The starting design is an 86-residue minibinder that lays its strands across the strands and neighbouring loops of a SiaC family regulatory phosphoprotein domain-containing protein from Ekhidna. All structures and binding effects here are computed, and only experiments could confirm them.

Target: MEPIKIYPTRTTPAVLLDPNRGVFKMYGRSSPENSVQFYDPIRVNLTKIPGEKVDVRIKLEYFNTSSSKCIYDLLKEIKALRDKGKDVIVRWYYDEDDEDMLEAGEDYSDLLDLPFKFIEYHPKDEYQKTA

Starting design: GVEVLESDDQIYVFFPEEYGADIWIRIYEDYVQLFLIEDDDTVKSLTISKKNLSNMKRMNEIISLIKSGEQEKALELAKKLIKDNQ

Predicted starting complex, target first:
Amino acid sequence: MEPIKIYPTRTTPAVLLDPNRGVFKMYGRSSPENSVQFYDPIRVNLTKIPGEKVDVRIKLEYFNTSSSKCIYDLLKEIKALRDKGKDVIVRWYYDEDDEDMLEAGEDYSDLLDLPFKFIEYHPKDEYQKTA
Amino acid sequence: GVEVLESDDQIYVFFPEEYGADIWIRIYEDYVQLFLIEDDDTVKSLTISKKNLSNMKRMNEIISLIKSGEQEKALELAKKLIKDNQ
């Protein structure tokens, strides 16, 4: 199966979905004009993962309401894979200053009964001398 | 292999699992951000002012290596740049 590779834009994330390796990575911002059109190919290809391991990494700085529904549907497919016995790891990344992003991940995890690893980060400034 | 996905203001380098990290570079008008998304559940990052000529020279070398297909070397230099600025 060919991997899905979606180039980033200012309003859509970069995506790598490699079904044969069981790897799904999505990084960036999500406010597409048509969220269903953007997300449906990803959702369909998640169902085609043949192996036992599923490694999901979601690092979104922002997503709008229409993306929120589509992201839920992606995570529901991932939950279904785990329910079939696959070894699923979901990493949800959030900026330490973005409590809304952390809360969103916690809500998804609770709603789906799908454990997440919550990974905190904060962009650091370059070294500065103060004297 | 290694997949490079870029736009005018962002560069993502997705590495196979054995490399232990992915690279994400964001380019703004006045600064550049460098992220290492590592397999040990950490994110290392650095925000570099474009007025910092020394750090920008190193960042431009990393970008040049990515674009020339030397992504493994770019990863090594990105790790060192972040470490040197901690």
């Amino acid at each position: 199966m060919e991997p899905i590779k979606i180039y980033p834009t200012r309003t859509t994330p970069a995506v790598l979905l490699d079904p044969n390796r069981g790897v799904f990575k999505m990084y960036g911002r999500s406010s597409p004009e048509n969220s269903v059109q953007f997300y449906d190919p990803i959702r369909v290809n998640l169902t085609k993962i043949p192996g036992e391991k599923v490694d999901v990494r979601i690092k979104l700085e922002y997503f709008n309401t229409s993306s929120s529904k589509c992201i839920y549907d992606l995570l529901k497919e991932i939950k279904a894979l785990r329910d079939k016995g696959k070894d699923v790891i979901v990493r949800w990344y959030y900026d330490e200053d973005d409590e809304d992003m952390l809360e969103a991940g916690e809500d998804y995890s609770d709603l789906l009964d799908l454990p997440f690893k919550f990974i905190e980060y904060h962009p650091k400034d370059e070294y500065q001398k103060t004297a | 292999g290694v997949e490079v996905l870029e736009s005018d203001d962002q560069i993502y380098v997705f590495f196979p699992e054995e490399y232990g990290a992915d690279i994400w570079i964001r380019i703004y008008e006045d600064y550049v951000q460098l992220f290492l998304i590592e397999d040990d559940d950490t994110v290392k990052s650095l925000t570099i002012s474009k007025k910092n000529l020394s750090n920008m020279k190193r960042m431009n070398e990393i970008i040049s290596l990515i674009k020339s297909g030397e992504q493994e070397k770019a990863l090594e230099l990105a790790k060192k740049l972040i470490k040197d600025n901690q």

At the centre, binder Tyr12, Phe14, Asp22 and Ile37 gather around target Tyr27. Acidic binder residues pair with surrounding lysines and arginines, and the binder's fifth strand hydrogen-bonds along the target loop from His122 to Glu126.

## Design 1

Problem: Binder Asp39, in a loop, forms a salt bridge with target Arg57. What does D39F do?

Solution: Predicted binding is stronger, and this becomes the running best. Phe39 lies against Arg57, and binder Phe15 gains a backbone hydrogen bond to target Lys25. Arginine's flat face probably suits an aromatic partner.

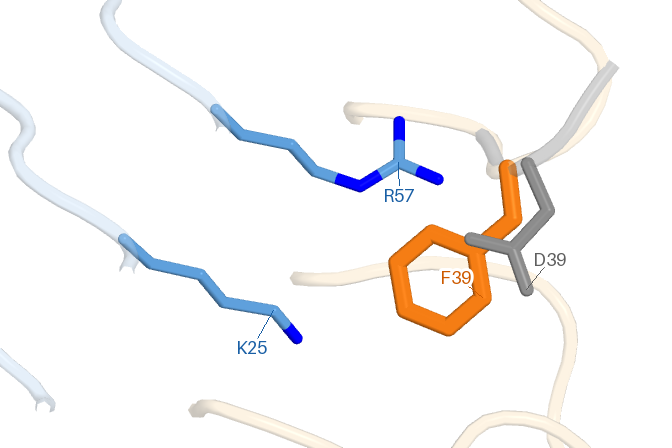
D39F, with the old side chain gray, the new one orange, and target Lys25 and Arg57 blue. In every panel, a dashed line is a polar contact in that particular model; the text follows the consensus of the predictions, so the two can differ.

## Design 2

Problem: Binder Glu6 grazes the target, while fifth-strand Val43 rests against target Tyr93 and Tyr121. How does E6Q/V43L fare?

Solution: The pair is predicted to impair binding. Gln6 stays peripheral, and Leu43 trades Tyr93 for target Lys59. Leucine may fit less neatly than branched valine, though neither swap is tested alone.

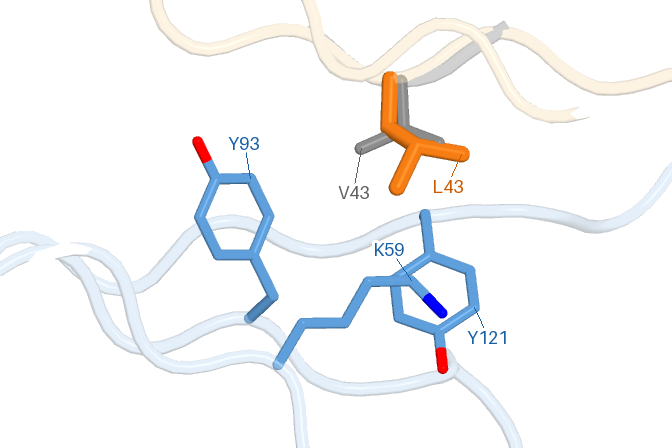
V43L among target Lys59, Tyr93 and Tyr121.

## Design 3

Problem: Binder Gln10, in the second strand, touches target Pro8 and hydrogen-bonds to the Thr9 backbone; binder Glu38 skims target Arg57 and Tyr93. What follows from Q10R/E38M?

Solution: It is predicted to be beneficial, and both swaps carry forward. The old contacts persist and binder Leu5 reaches target Ala14, but the new arginine sits near the target's own Arg10. These contacts do not clearly explain the gain.

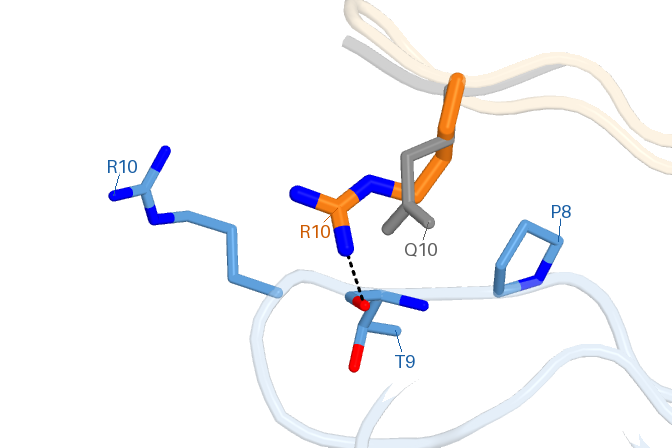
Q10R beside target Pro8, Thr9 and Arg10.

## Design 4

Problem: In the fifth strand, binder Asp41 pairs with target Arg91 and Lys117 and touches Ile119. What happens with D41P?

Solution: Predicted binding is far weaker. Pro41 keeps only the Ile119 contact. Losing the salt bridges is the likely cost, and proline may also strain the strand.

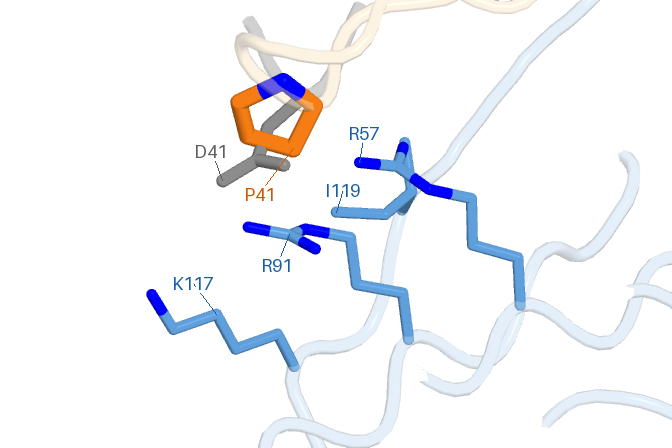
D41P with target Arg91, Lys117 and Ile119.

## Design 5

Problem: Binder Met38 sits at the margin, and Phe39 leans on target Arg57. How does M38N/F39D compare?

Solution: It is predicted to be deleterious. Asp39 restores the salt bridge, but binder Phe15 loses its bond to target Lys25. This agrees with design 1 in favoring phenylalanine, although Asn38 may contribute.

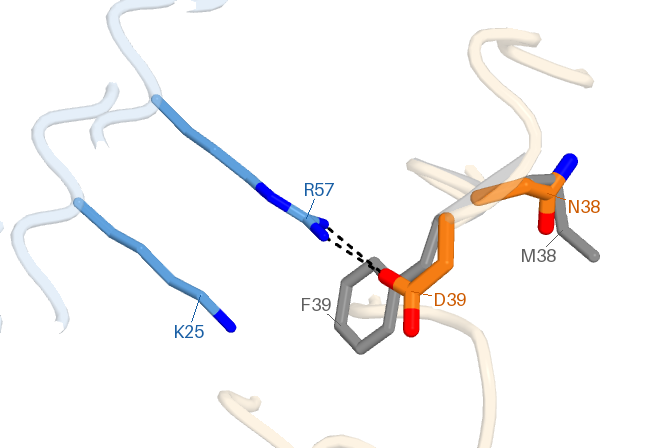
M38N/F39D with target Lys25 and Arg57.

## Design 6

Problem: Binder Asp9, in a loop, brushes target Arg10, and fourth-strand Tyr31 meets target Tyr127. What comes of D9N/Y31W?

Solution: The pair is predicted to be neutral, so the running best stands. Neither new residue holds a steady contact, suggesting that the old ones contribute little.

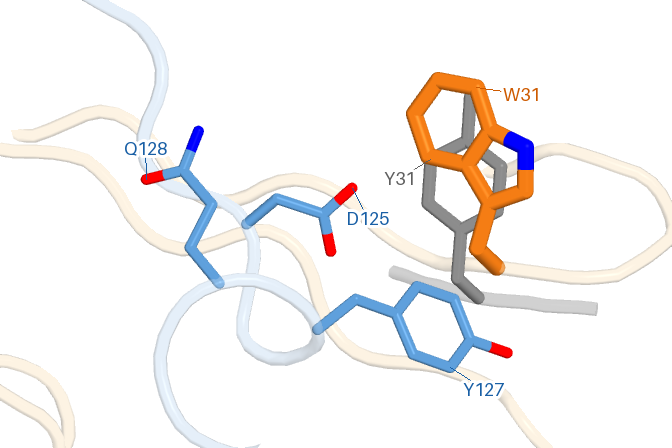
Y31W near target Asp125, Tyr127 and Gln128.

## Design 7

Problem: Binder Leu5, in the first strand, covers target Tyr7 and Ala14, while loop residue Pro16 hardly reaches target Arg21. Where does L5N/P16W lead?

Solution: It is predicted to impair binding severely. Asn5 keeps only Tyr7, Trp16 finds no lasting partner, and target Pro8 shifts from binder Arg10 and Tyr12 to Ile11 and Val13. Lost hydrophobic surface, lost proline rigidity or both may be responsible.

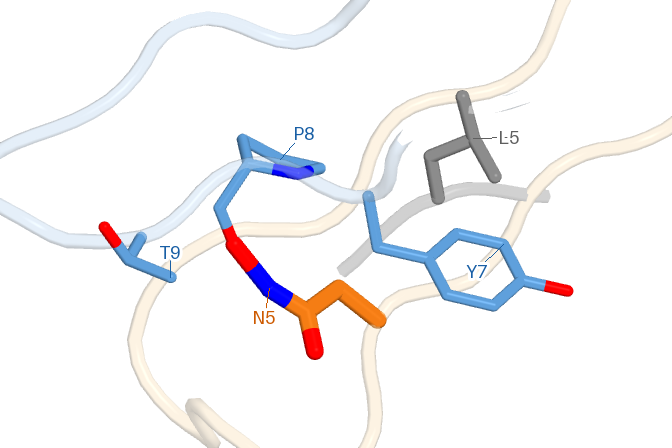
L5N near target Tyr7, Pro8 and Thr9, with the old binder laid onto the new pose.

## Design 8

Problem: Binder Asp22, in the third strand, forms a salt bridge with target Lys25 and a hydrogen bond with Tyr27. What is the effect of D22N?

Solution: Predicted binding is much weaker, and the binder cannot be placed reliably. Asparagine has nearly aspartate's shape, so the missing charge is the probable cause.

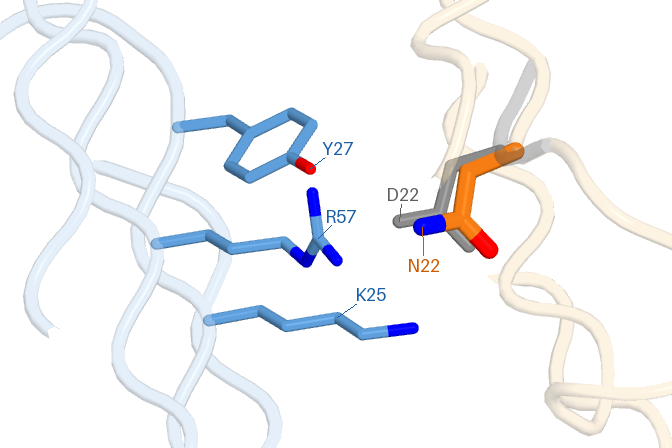
D22N with target Lys25, Tyr27 and Arg57.

## Design 9

Problem: Binder Gln33, in the fourth strand, only grazes target Glu61. What does Q33F bring?

Solution: Predicted binding is essentially unchanged. The ring settles against nothing on the target, so it presumably buries little useful surface.

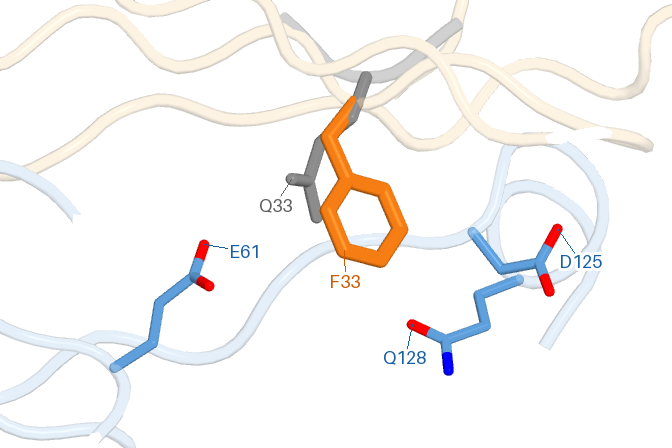
Q33F near target Glu61, Asp125 and Gln128.

## Design 10

Problem: Binder Asp41 bridges target Arg91 and Lys117; binder Thr47 hydrogen-bonds to the target Lys124 backbone and touches Asp125. How does D41L/T47F turn out?

Solution: It is predicted to be strongly deleterious. Leu41 loses the bridges, and Phe47 exchanges threonine's contacts for target Tyr127. Binder Asp40 picks up Arg91, apparently without compensating. Design 4 points toward the loss of Asp41, but both swaps may matter.

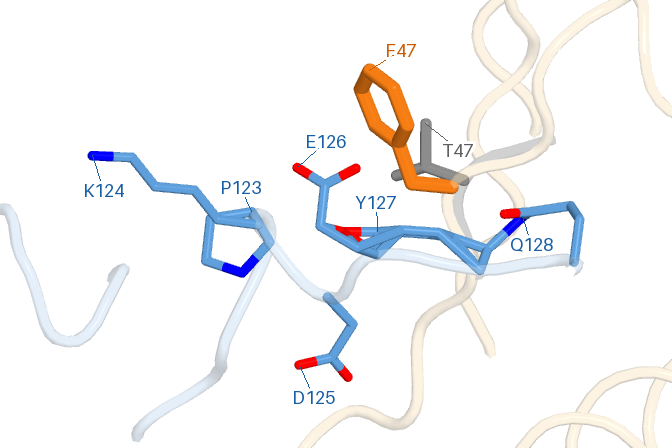
T47F along target Pro123 through Gln128.

## Design 11

Problem: Binder Glu3, in the first strand, pairs with target Lys5 and touches Leu16. What does shortening it with E3D do?

Solution: The swap is predicted to be neutral. Asp3 keeps the salt bridge and gives up Leu16, which seems a minor contact for this position.

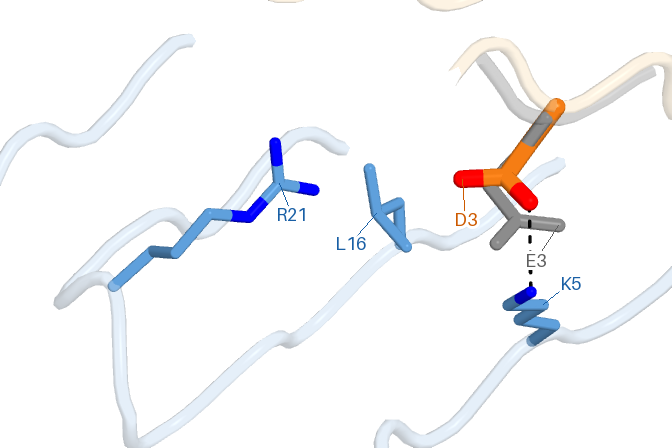
E3D with target Lys5, Leu16 and Arg21.

## Design 12

Problem: Binder Phe14, in the second strand, nestles among target Ala14, Leu16, Lys25 and Tyr27, while binder Asp41 holds its salt bridges. What about F14W/D41W?

Solution: Predicted binding is far weaker, and no dependable arrangement emerges. Trp14 may crowd the centre, but the other designs lacking Asp41 also fare badly, so that loss could suffice.

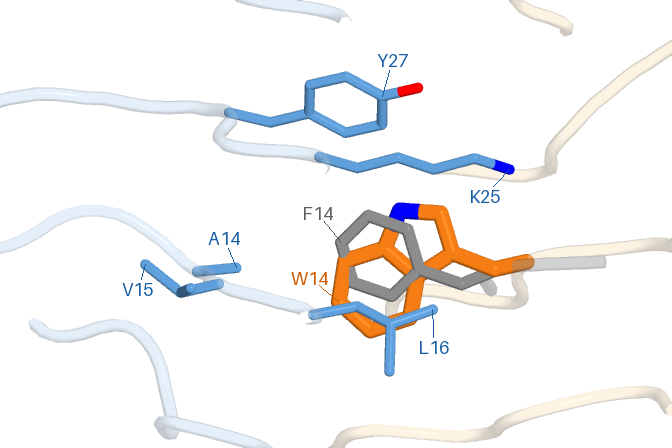
F14W among target Ala14, Leu16, Lys25 and Tyr27.

## Design 13

Problem: Binder Glu3 still pairs with target Lys5. What follows when E3K reverses its charge?

Solution: Predicted binding stays about level. Lys3 loses the bridge but lies against target Lys5 and Leu16, while binder Asp8 and Asp9 pair with target Arg10 and Arg29. The original bridge appears dispensable, or is offset by these.

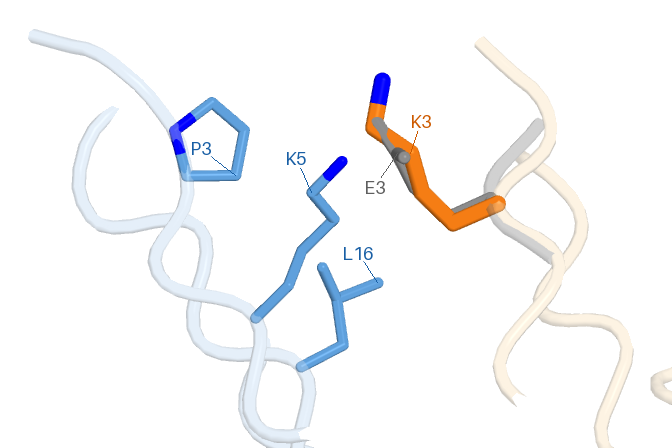
E3K near target Pro3, Lys5 and Leu16.

## Design 14

Problem: Binder Phe35, in the fourth strand, rests on target Tyr121. How does F35R fare?

Solution: This swap is predicted to be neutral. Arg35 retains Tyr121 despite the nearby positive charge of target Lys59. Its long side chain and flat tip may stand in for the ring.

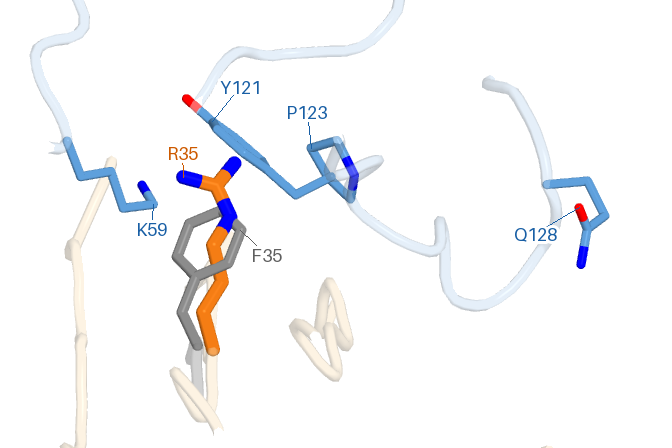
F35R with target Lys59, Tyr121 and Pro123.

## Design 15

Problem: With binder Phe35 on target Tyr121 and binder Met38 skimming target Arg57 and Tyr93, what does F35W/M38S do?

Solution: Together they are predicted to impair binding. Trp35 adds target Lys59 and Pro123, but other contacts lapse, including binder Trp24 with target Tyr27. The larger ring may displace its neighbours, or Met38 may matter, since design 5 also removes it.

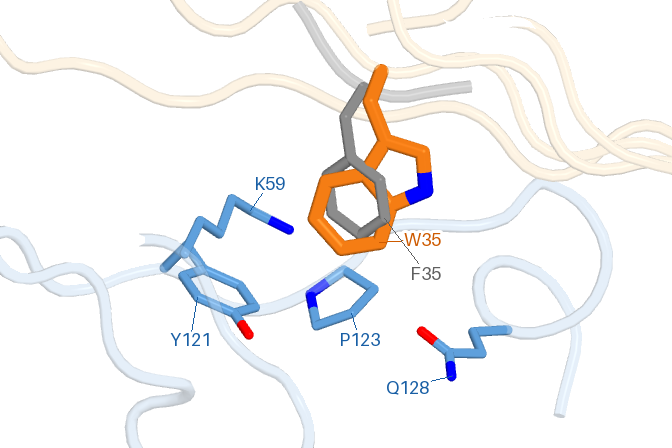
F35W with target Lys59, Tyr121 and Pro123.

## Design 16

Problem: Binder Leu5 touches target Tyr7 and Ala14, and third-strand Trp24 spans target Tyr27, Gly28, Lys59 and Glu61. What results from L5M/W24E?

Solution: It is predicted to improve binding and becomes the running best. Met5 reaches target Lys5, Tyr7, Val15 and Leu16, and binder Val4 gains a backbone hydrogen bond to Tyr7. Glu24 forms a salt bridge with Lys59, though close to acidic Glu61. Either the broader packing or the charge pair could explain the gain.

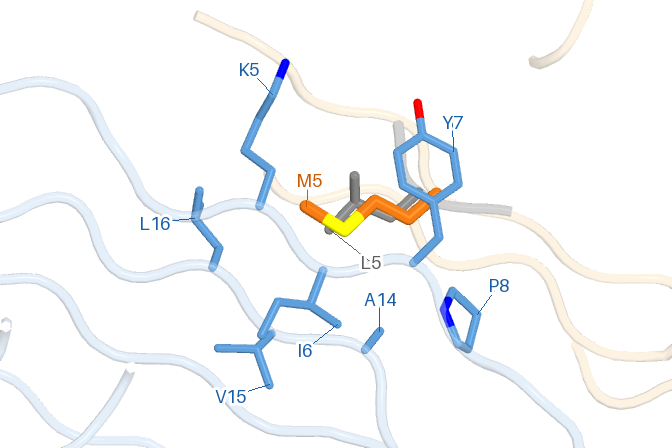
L5M among target Lys5, Tyr7, Val15 and Leu16.

## Design 17

Problem: Binder Ser7, in a loop, sits against target Pro8. What does S7D change?

Solution: Predicted binding is about the same. Asp7 adds contact with target Thr9 and a hydrogen bond to the target Arg10 backbone, perhaps only repaying the cost of shedding water.

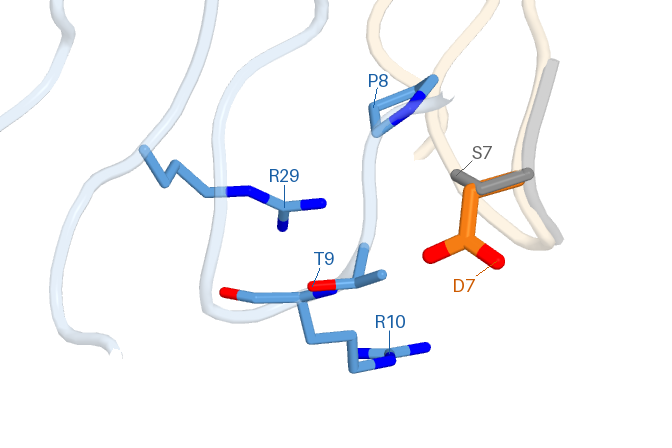
S7D beside target Pro8, Thr9 and Arg10.

## Design 18

Problem: Binder Met5 spreads from target Lys5 to Leu16, and third-strand Arg26 pairs with target Glu61. How does M5L/R26N compare?

Solution: The pair is predicted to be neutral. Leu5 keeps only target Lys5 and Tyr7, and Asn26 scarcely reaches Glu61. Neither old residue seems essential, which hints, without isolating it, that W24E matters in design 16.

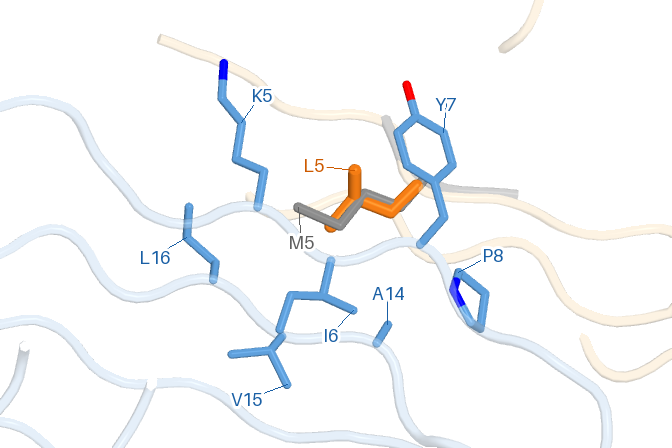
M5L among target Lys5, Tyr7, Val15 and Leu16.

## Design 19

Problem: Binder Arg26 bridges to target Glu61, and fifth-strand Ser49 bonds through its backbone to target Glu126. What happens with R26G/S49H?

Solution: Predicted binding holds steady. Gly26 loses contact, while His49 keeps the backbone bond, hydrogen-bonds to target Asp125 and touches Tyr127. Gain and loss may cancel, or both may be small.

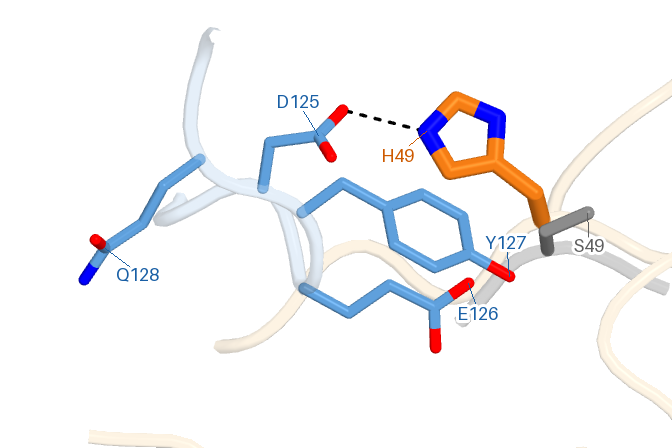
S49H beside target Asp125, Glu126 and Tyr127.

## The overall best

Design 16 ranks highest. It carries L5M/Q10R/W24E/E38M/D39F, and its predicted binding is far stronger than the starting design's, with a confidently modelled interface.

Final design: GVEVMESDDRIYVFFPEEYGADIEIRIYEDYVQLFLIMFDDTVKSLTISKKNLSNMKRMNEIISLIKSGEQEKALELAKKLIKDNQ

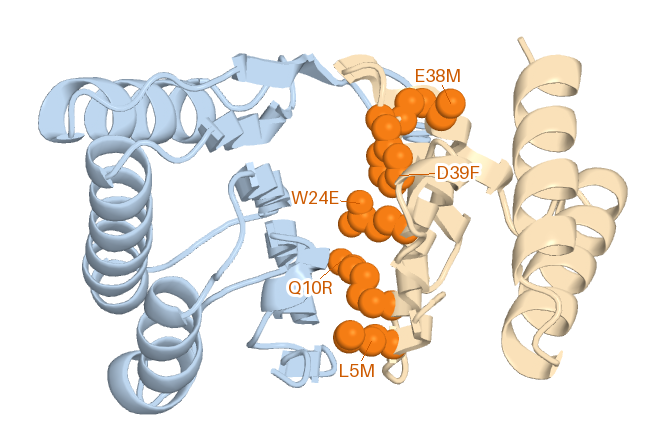
The final complex, with the target pale blue, the binder pale orange and side chains that differ from the start as orange spheres.

## What this target wants

The predictions favor acidic side chains at particular basic sites: binder Asp22 facing target Lys25, and binder Asp41 facing target Arg91 and Lys117. Binder Glu24 beside target Lys59 fits that pattern, on less direct evidence. At target Arg57, however, phenylalanine at binder position 39 is favored over a salt bridge.

Binder Tyr12, Phe14, Ile37 and Val43 supply the modelled hydrophobic centre around target Tyr27 and Tyr93, although Tyr12 and Ile37 are never varied. The favored designs also have leucine or methionine at binder position 5, arginine at 10 and methionine at 38. Binder positions 3, 7, 9, 26, 31, 33 and 49 tolerate the swaps tried.

Above all, the predictions argue against removing the charge at binder position 22 or 41. More tentatively, because the evidence comes from paired swaps, they disfavor small polar residues at 5 and 38, tryptophan at 14, 16 and 35, and leucine at 43.